# Editing a minibinder against a putative viral GIY-YIG endonuclease

Let us begin with a proline, wedged between another proline and a tyrosine in a loop of our target, a putative GIY-YIG endonuclease from unclassified viruses.

Here is the target: MSTKAQYSVYCLKRVDIDGHAANRRKTYVGCTNNLKKRLREHNGEITGGAKSTRGGSWKFMFYVTGFPSRETALSCEKRFHLLRTRDRARGLVTVLSKDRWPRSRGKADIIPSDFDLVLYCNAKDFEGLEIPPYVTVHDLALK

And here is the 65-residue starting binder: MIKESELSKKAREKIKEYKRFFRKRYKKRKVKFKIKKFGNNLLLIGYAEGKEPTILYPKLSKKKR

Backbone model:
């Protein structure tokens, strides 16, 4: 029996930009324990969004669940941010393909392949990428 | 319907690892695998009894001719 809140690392894509607005953020990566509420916050439907997503319309590009703790989800998010990449799908695969995620000195590295991670995405966005086999993938468009 | 024998040798070897992890995750359930065409790509899809289908490998290649 599990009573722990489920933490997710997610990526939003902006859907209200038809062209290439060079100075506008087009994606956002975050961590939350309530994906539905967080999306509403970013879209300005309720208070609590982020400055960088203000005024935009957003949908999930992907989200990853199955982290055993808040700390492990935050570590994933941190590793993702450290990549500083605009190619979010490739960035995610890079993070999830690492054997280890370092922690503070004296603490054991996080071994992400020990988790039962689940990636929810459109498989088209990950074309040409090799998602590690320990990750379960659900295509949001396959139904 | 695409059979695994139509895949390249590299692809057939690669999916063994994905199948192994999928069987380990659902070790007490009956599992099946299918290859489906999606646009210009082939996908390896895993099925476990009572669970939603999952994509195990988002891109596969056929044998060269």
């Amino acid at each position: 029996m599990s009573t722990k809140a489920q933490y997710s690392v997610y990526c939003l894509k902006r859907v209200d930009i038809d062209g290439h607005a060079a100075n506008r953020r087009k994606t956002y990566v975050g961590c939350t324990n309530n994906l539905k509420k967080r999306l509403r916050e970013h879209n300005g439907e309720i208070t609590g969004g982020a400055k960088s997503t203000r005024g935009g319309s957003w949908k999930f590009m992907f989200y990853v669940t199955g982290f055993p703790s808040r700390e492990t989800a935050l570590s994933c998010e941190k590793r993702f941010h450290l990549l500083r990449t605009r190619d979010r799908a490739r960035g995610l695969v890079t993070v999830l393909s690492k054997d280890r995620w370092p922690r503070s000195r004296g603490k054991a590295d996080i071994i992400p392949s020990d988790f039962d991670l689940v990636l929810y995405c459109n498989a088209k966005d990950f074309e040409g990428l090799e998602i590690p086999p320990y990750v379960t993938v659900h295509d949001l468009a396959l139904k | 319907m695409i059979k695994e024998s139509e895949l390249s040798k590299k692809a057939r070897e690669k999916i063994k690892e994905y199948k192994r992890f999928f069987r380990k995750r659902y070790k007490k359930r009956k599992v099946k695998f299918k290859i489906k065409k999606f646009g210009n790509n082939l996908l390896l899809i895993g099925y476990a009894e009572g669970k939603e289908p999952t994509i195990l490998y988002p891109k596969l290649s056929k044998k060269k001719r």

Every verdict on binding came from assessing computed structures, with nothing measured. Each trial was compared with the parent sequence, the best design up to that point. Edited residues always belong to the binder, and their contact partners to the target.

## Trial 1: L43R/Y57V

We start with Leu43 in strand 2 and Tyr57 in a loop. Neither had assignable contacts, because the starting binder could not be placed reliably on the target. The pair was predicted to be damaging, and placement stayed uncertain.

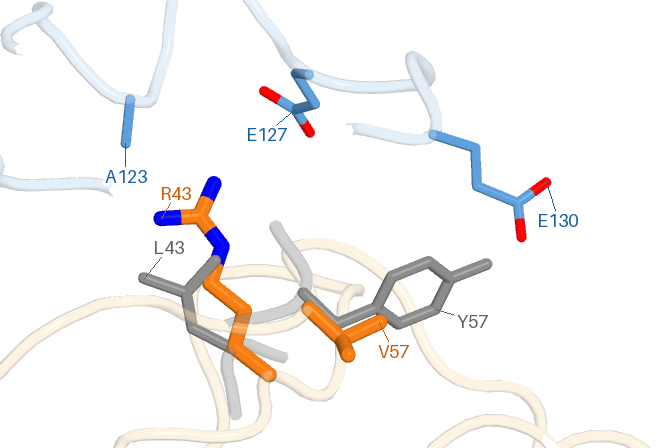
L43R/Y57V near target Ala123, Glu127 and Glu130, with old side chains gray, new ones orange and target residues blue. Dashes in these pictures mark polar contacts in a single prediction; the text follows the consensus of the predictions, so the two can differ.

## Trial 2: F21L/K59E

Phe21 in helix 1 lost its ring and loop residue Lys59 reversed its charge, neither having a known partner. These edits were expected to reduce affinity. No dependable complex emerged to explain why.

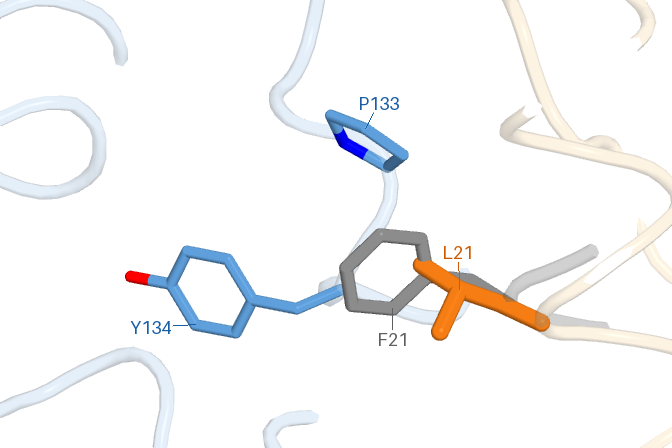
F21L beside target Pro133 and Tyr134.

## Trial 3: R25Y/Y57N

With contacts still undefined, helical Arg25 became aromatic and Tyr57 became a small amide. This was predicted to impair binding, and the binder again found no definite position.

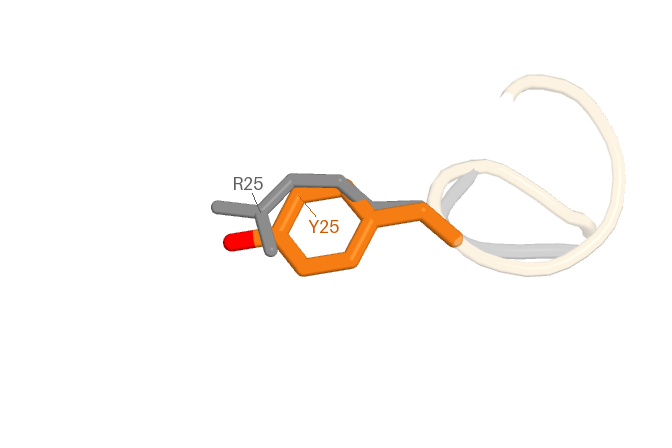
R25Y, with the old binder overlaid on the new pose and no target residue nearby.

## Trial 4: E17Y/F21R/R25K/T54V

Glu17, Phe21 and Arg25 in the helix changed along with Thr54 in strand 3, all without established partners. The set was predicted to be harmful, for reasons the unsettled model could not show.

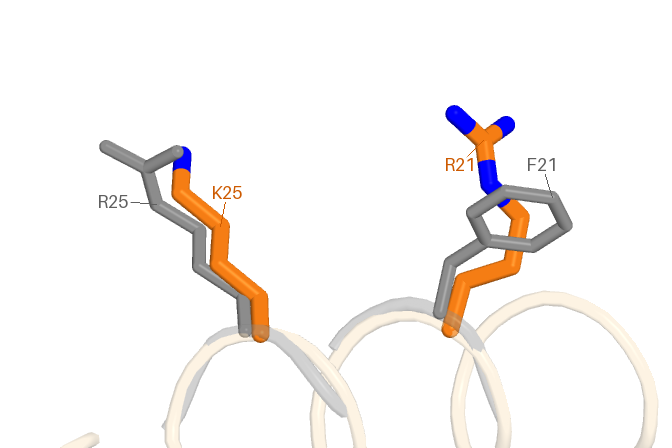
R25K and F21R, with the old binder overlaid on the new pose and no target residue nearby.

## Trial 5: E17I/T54S

Still on the unplaced starting binder, Glu17 became hydrophobic and Thr54 lost a methyl group. Together they were predicted to improve binding, and both were carried forward. The binder now had a credible position: Ile17 rested against target Pro133, while Ser54 grazed Thr136, Val137 and His138. Isoleucine plausibly suited the nonpolar proline ring, although this trial isolated neither edit.

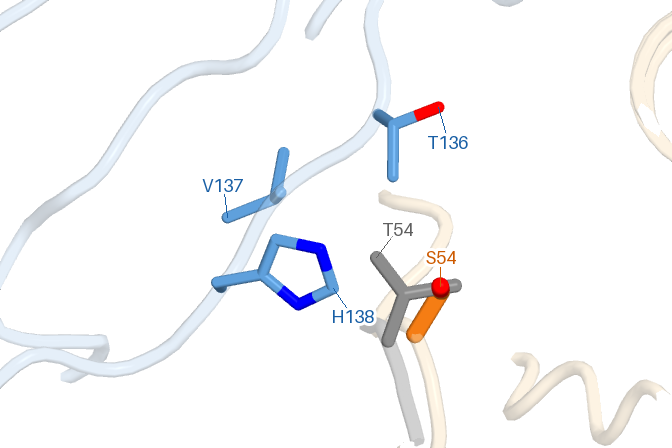
T54S beside target Thr136, Val137 and His138.

## Trial 6: F38Q/Y57V

Phe38, in strand 1, lay against target Ala123. Tyr57 touched Ala123, Phe126, Ile131 and Val137, hydrogen-bonded to the Ala123 backbone, and paired its own backbone with that of Ile131. Replacing both was predicted to be severely damaging. Reliable docking vanished, perhaps because two neighbouring aromatic contacts went at once.

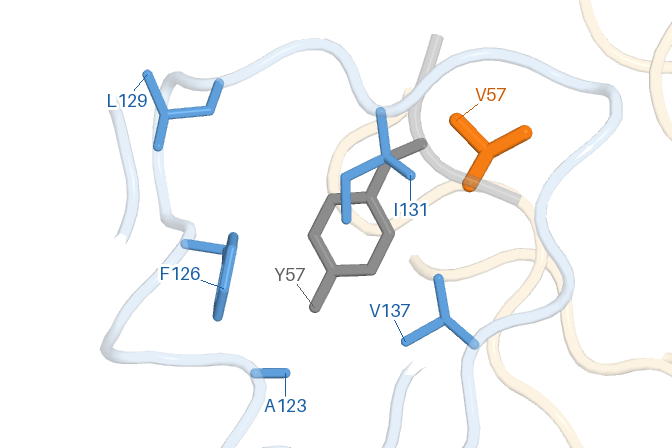
Y57V among target Ala123, Phe126, Ile131 and Val137.

## Trial 7: I17E/N41S

Ile17, on target Pro133, reverted to glutamate, while Asn41 in strand 2, hydrogen-bonded to Glu127, became serine. The pair was predicted to be tolerated, with no real gain, so the parent sequence stayed. Glu17 still met Pro133, Ser41 brushed Glu127 and Gly128, and binder Arg25 lost its bond to the Leu117 backbone. Apparently the proline contact did not require isoleucine.

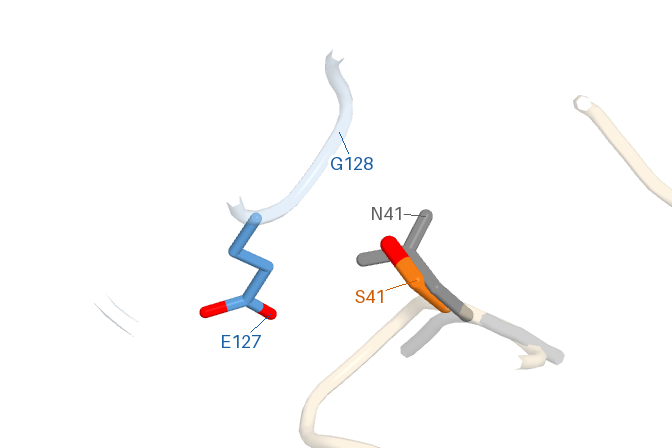
N41S beside target Glu127 and Gly128.

## Trial 8: I17V/F38L/G39L/Y57W

Here Ile17 had touched target Pro133, Phe38 had touched Ala123, and Tyr57 had covered the hydrophobic patch around Ile131; loop residue Gly39 had no consistent partner. The combination was expected to reduce affinity sharply. No trustworthy complex remained. Tryptophan's bulk or the loss of glycine's flexibility could have contributed.

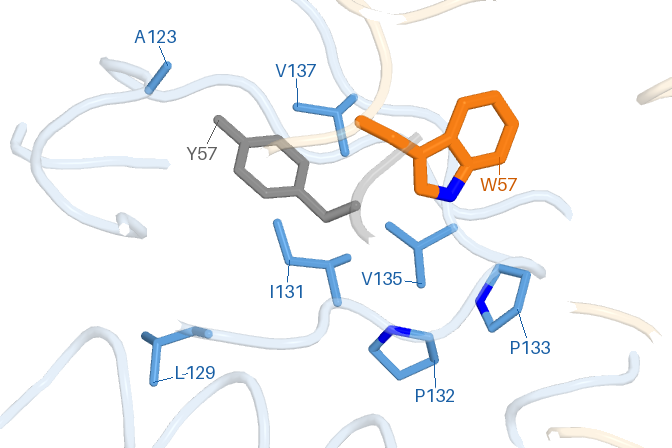
Y57W among target residues including Ile131, Pro133 and Val137.

## Trial 9: F21Y/K28G/N41S/L43R

Phe21 lay on target Pro133 and Tyr134, and Asn41 bonded to Glu127. Loop residue Lys28 and strand residue Leu43 made no lasting contact. This set was predicted to be advantageous and entered the parent sequence.

Tyr21 kept both ring contacts, Gly28 stayed clear, Ser41 skimmed Glu127 and Gly128, and Arg43 hydrogen-bonded to the backbone of Phe126 and Leu129. Elsewhere, binder Tyr18 and Asn40 gained bonds to Glu130 and Glu127 respectively, while binder Arg25 let go of Asp116 and Leu117, and binder Ile55 lost its backbone bond with Val137. The new polar contacts may have outweighed these losses.

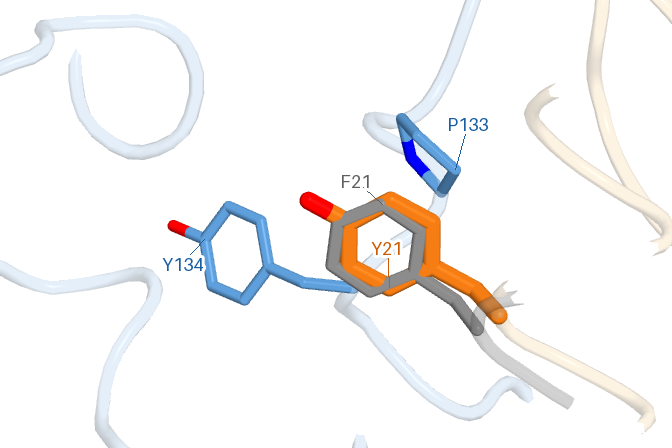
F21Y beside target Pro133 and Tyr134.

## Trial 10: K14N/Y21I/R25T/Y57M

Consider what these residues held. Helical Lys14 formed a salt bridge with target Glu130, Tyr21 covered Pro133 and Tyr134, Arg25 bonded to Thr136, and Tyr57 met Phe126, Ile131 and Val137. Changing them was predicted to be very harmful. The binder lost its defined position, probably because so much of its contact face changed together.

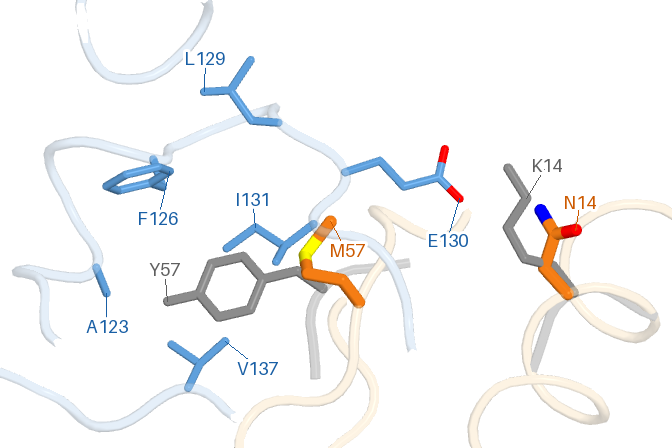
Y57M and K14N, overlaid on the earlier design's pose, near target Phe126, Glu130, Ile131 and Val137.

## Trial 11: I15V/K62L

Neither Ile15 in the helix nor Lys62 in the tail consistently reached the target. The edits were predicted to be helpful and were kept. Their replacements made no stable contact either, so the interface offered no explanation.

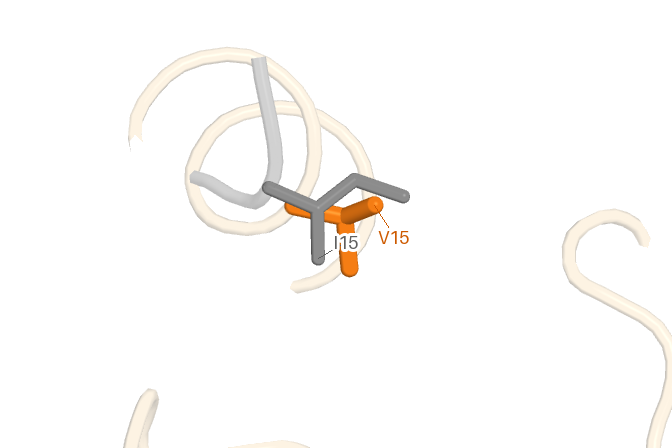
I15V, with no target residue close enough to draw.

## Trial 12: S41N/P58A

In the current model, Ser41 bonded to the backbone of target Gly128, and loop residue Pro58 just reached Glu130. Editing them was predicted to impair binding greatly, and docking became unreliable. Since Asn41 had featured in earlier docked designs, we might suspect the loss of proline's rigidity.

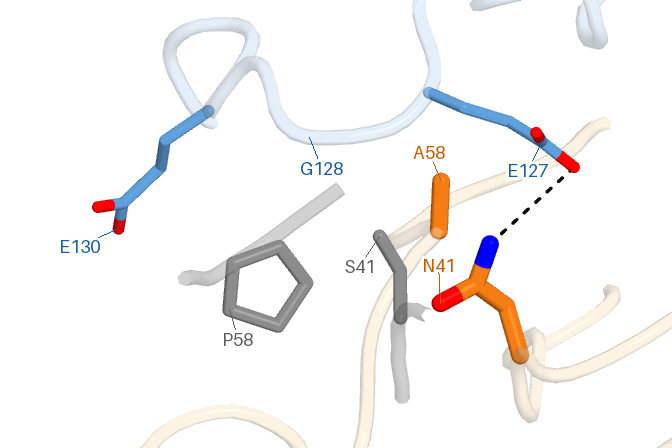
S41N/P58A near target Glu127, Gly128 and Glu130.

## Trial 13: R43S/I55D

Arg43 now only brushed target Glu127, while Ile55 in strand 3 grazed Val137 and Asp139. This pair was expected to reduce affinity substantially. The complex lost definition, possibly because removing a positive charge and adding a negative one suited this acidic surface poorly.

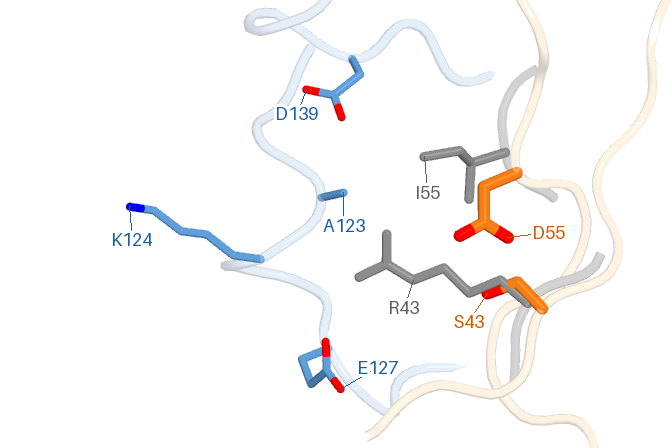
R43S/I55D, overlaid on the earlier design's pose, near target Ala123, Lys124, Glu127 and Asp139.

## Trial 14: Y57V/K59N

Tyr57 sat against target Phe126, Ile131 and Val137, and Lys59 lay along Glu130. The replacements were predicted to be highly damaging, leaving no convincing arrangement. Losing lysine beside a glutamate may have mattered, alone or with the loss of the ring.

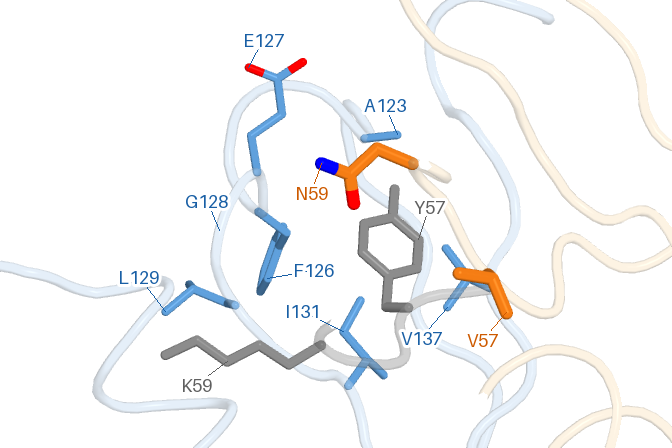
Y57V/K59N near target Phe126, Glu127, Ile131 and Val137.

## Trial 15: Y21L/S41H

Tyr21 rested on target Pro133 and Tyr134, and Ser41 held the Gly128 backbone. These edits were predicted to be strongly harmful, and no secure placement survived. Leucine may have matched the target's rings less well, or histidine may have crowded the loop.

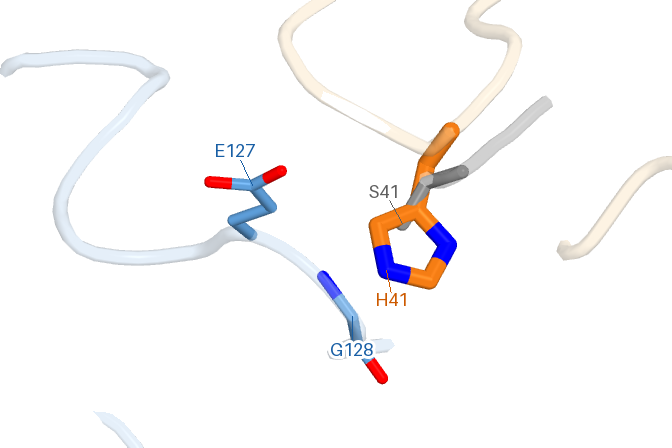
S41H beside target Glu127 and Gly128.

## Trial 16: M1E/K37R

Met1 at the amino terminus and Lys37 in strand 1 both lacked regular partners. The pair was expected to enhance affinity and was retained. Neither new residue engaged the target, though binder Ile55 settled against Val137 and binder Asn40 lost its bond to Glu127. The cause remained unclear.

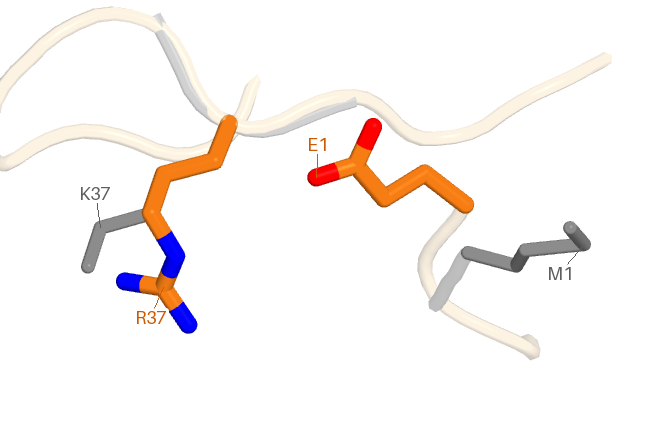
M1E/K37R, with the old binder overlaid on the new pose and no target residue nearby.

## Trial 17: F38Y/Y57V

Phe38 lightly touched target Glu127, while Tyr57 contacted Ile131 and Val137 and paired with the Ile131 backbone. The edits were predicted to improve binding and were adopted. Tyr38 grazed Ala123, and Val57 preserved both packing and backbone pairing with Ile131, although binder Ser41 and Arg43 lost bonds to Glu127. The ring at 57 thus seemed dispensable here. Earlier Val57 variants had different backgrounds and companion edits, so context probably decided the result.

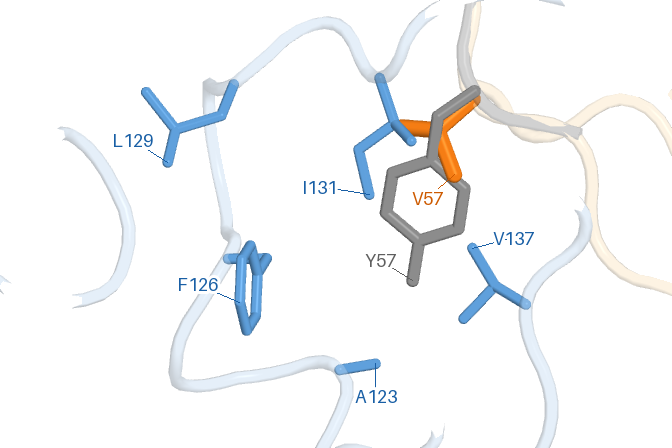
Y57V among target Ala123, Phe126, Ile131 and Val137.

## What the predictions favored

Trial 17 gave the best design overall, predicted to bind far better than the start. It carried M1E/I15V/E17I/F21Y/K28G/K37R/F38Y/N41S/L43R/T54S/Y57V/K62L.

Here is its sequence: EIKESELSKKAREKVKIYKRYFRKRYKGRKVKFKIKRYGNSLRLIGYAEGKEPSILVPKLSLKKR

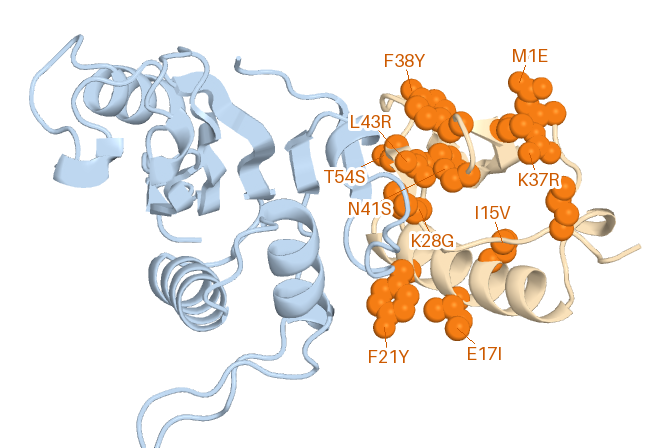
The final complex, with the target pale blue, the binder pale orange and side chains that differ from the start as orange spheres.

So what did this target want? The predictions favored a binder helix with a nonpolar centre and positive flanks. Ile17, Tyr18 and Tyr21 covered the target's Pro132–Pro133–Tyr134 stretch, while Lys14 paired with target Glu130, and Arg25 with Asp116 and nearby backbone. Every reliably docked design had an aromatic residue at 21, whereas 17 also accepted glutamate.

Alongside the helix, they favored backbone pairing from hydrophobic binder residues 55 and 57 to target Val137 and Ile131. Around these, the binder's small, polar Ser54 bonded to His138, Leu56 met Thr136, and Lys59 lay against Glu130.

They disfavored designs that removed the ring at binder position 21 or 38, replaced Pro58, put an acid at 55, or stripped positive residues from the interface. Each of those warnings came from combined edits, so take them as leads rather than rules for single residues.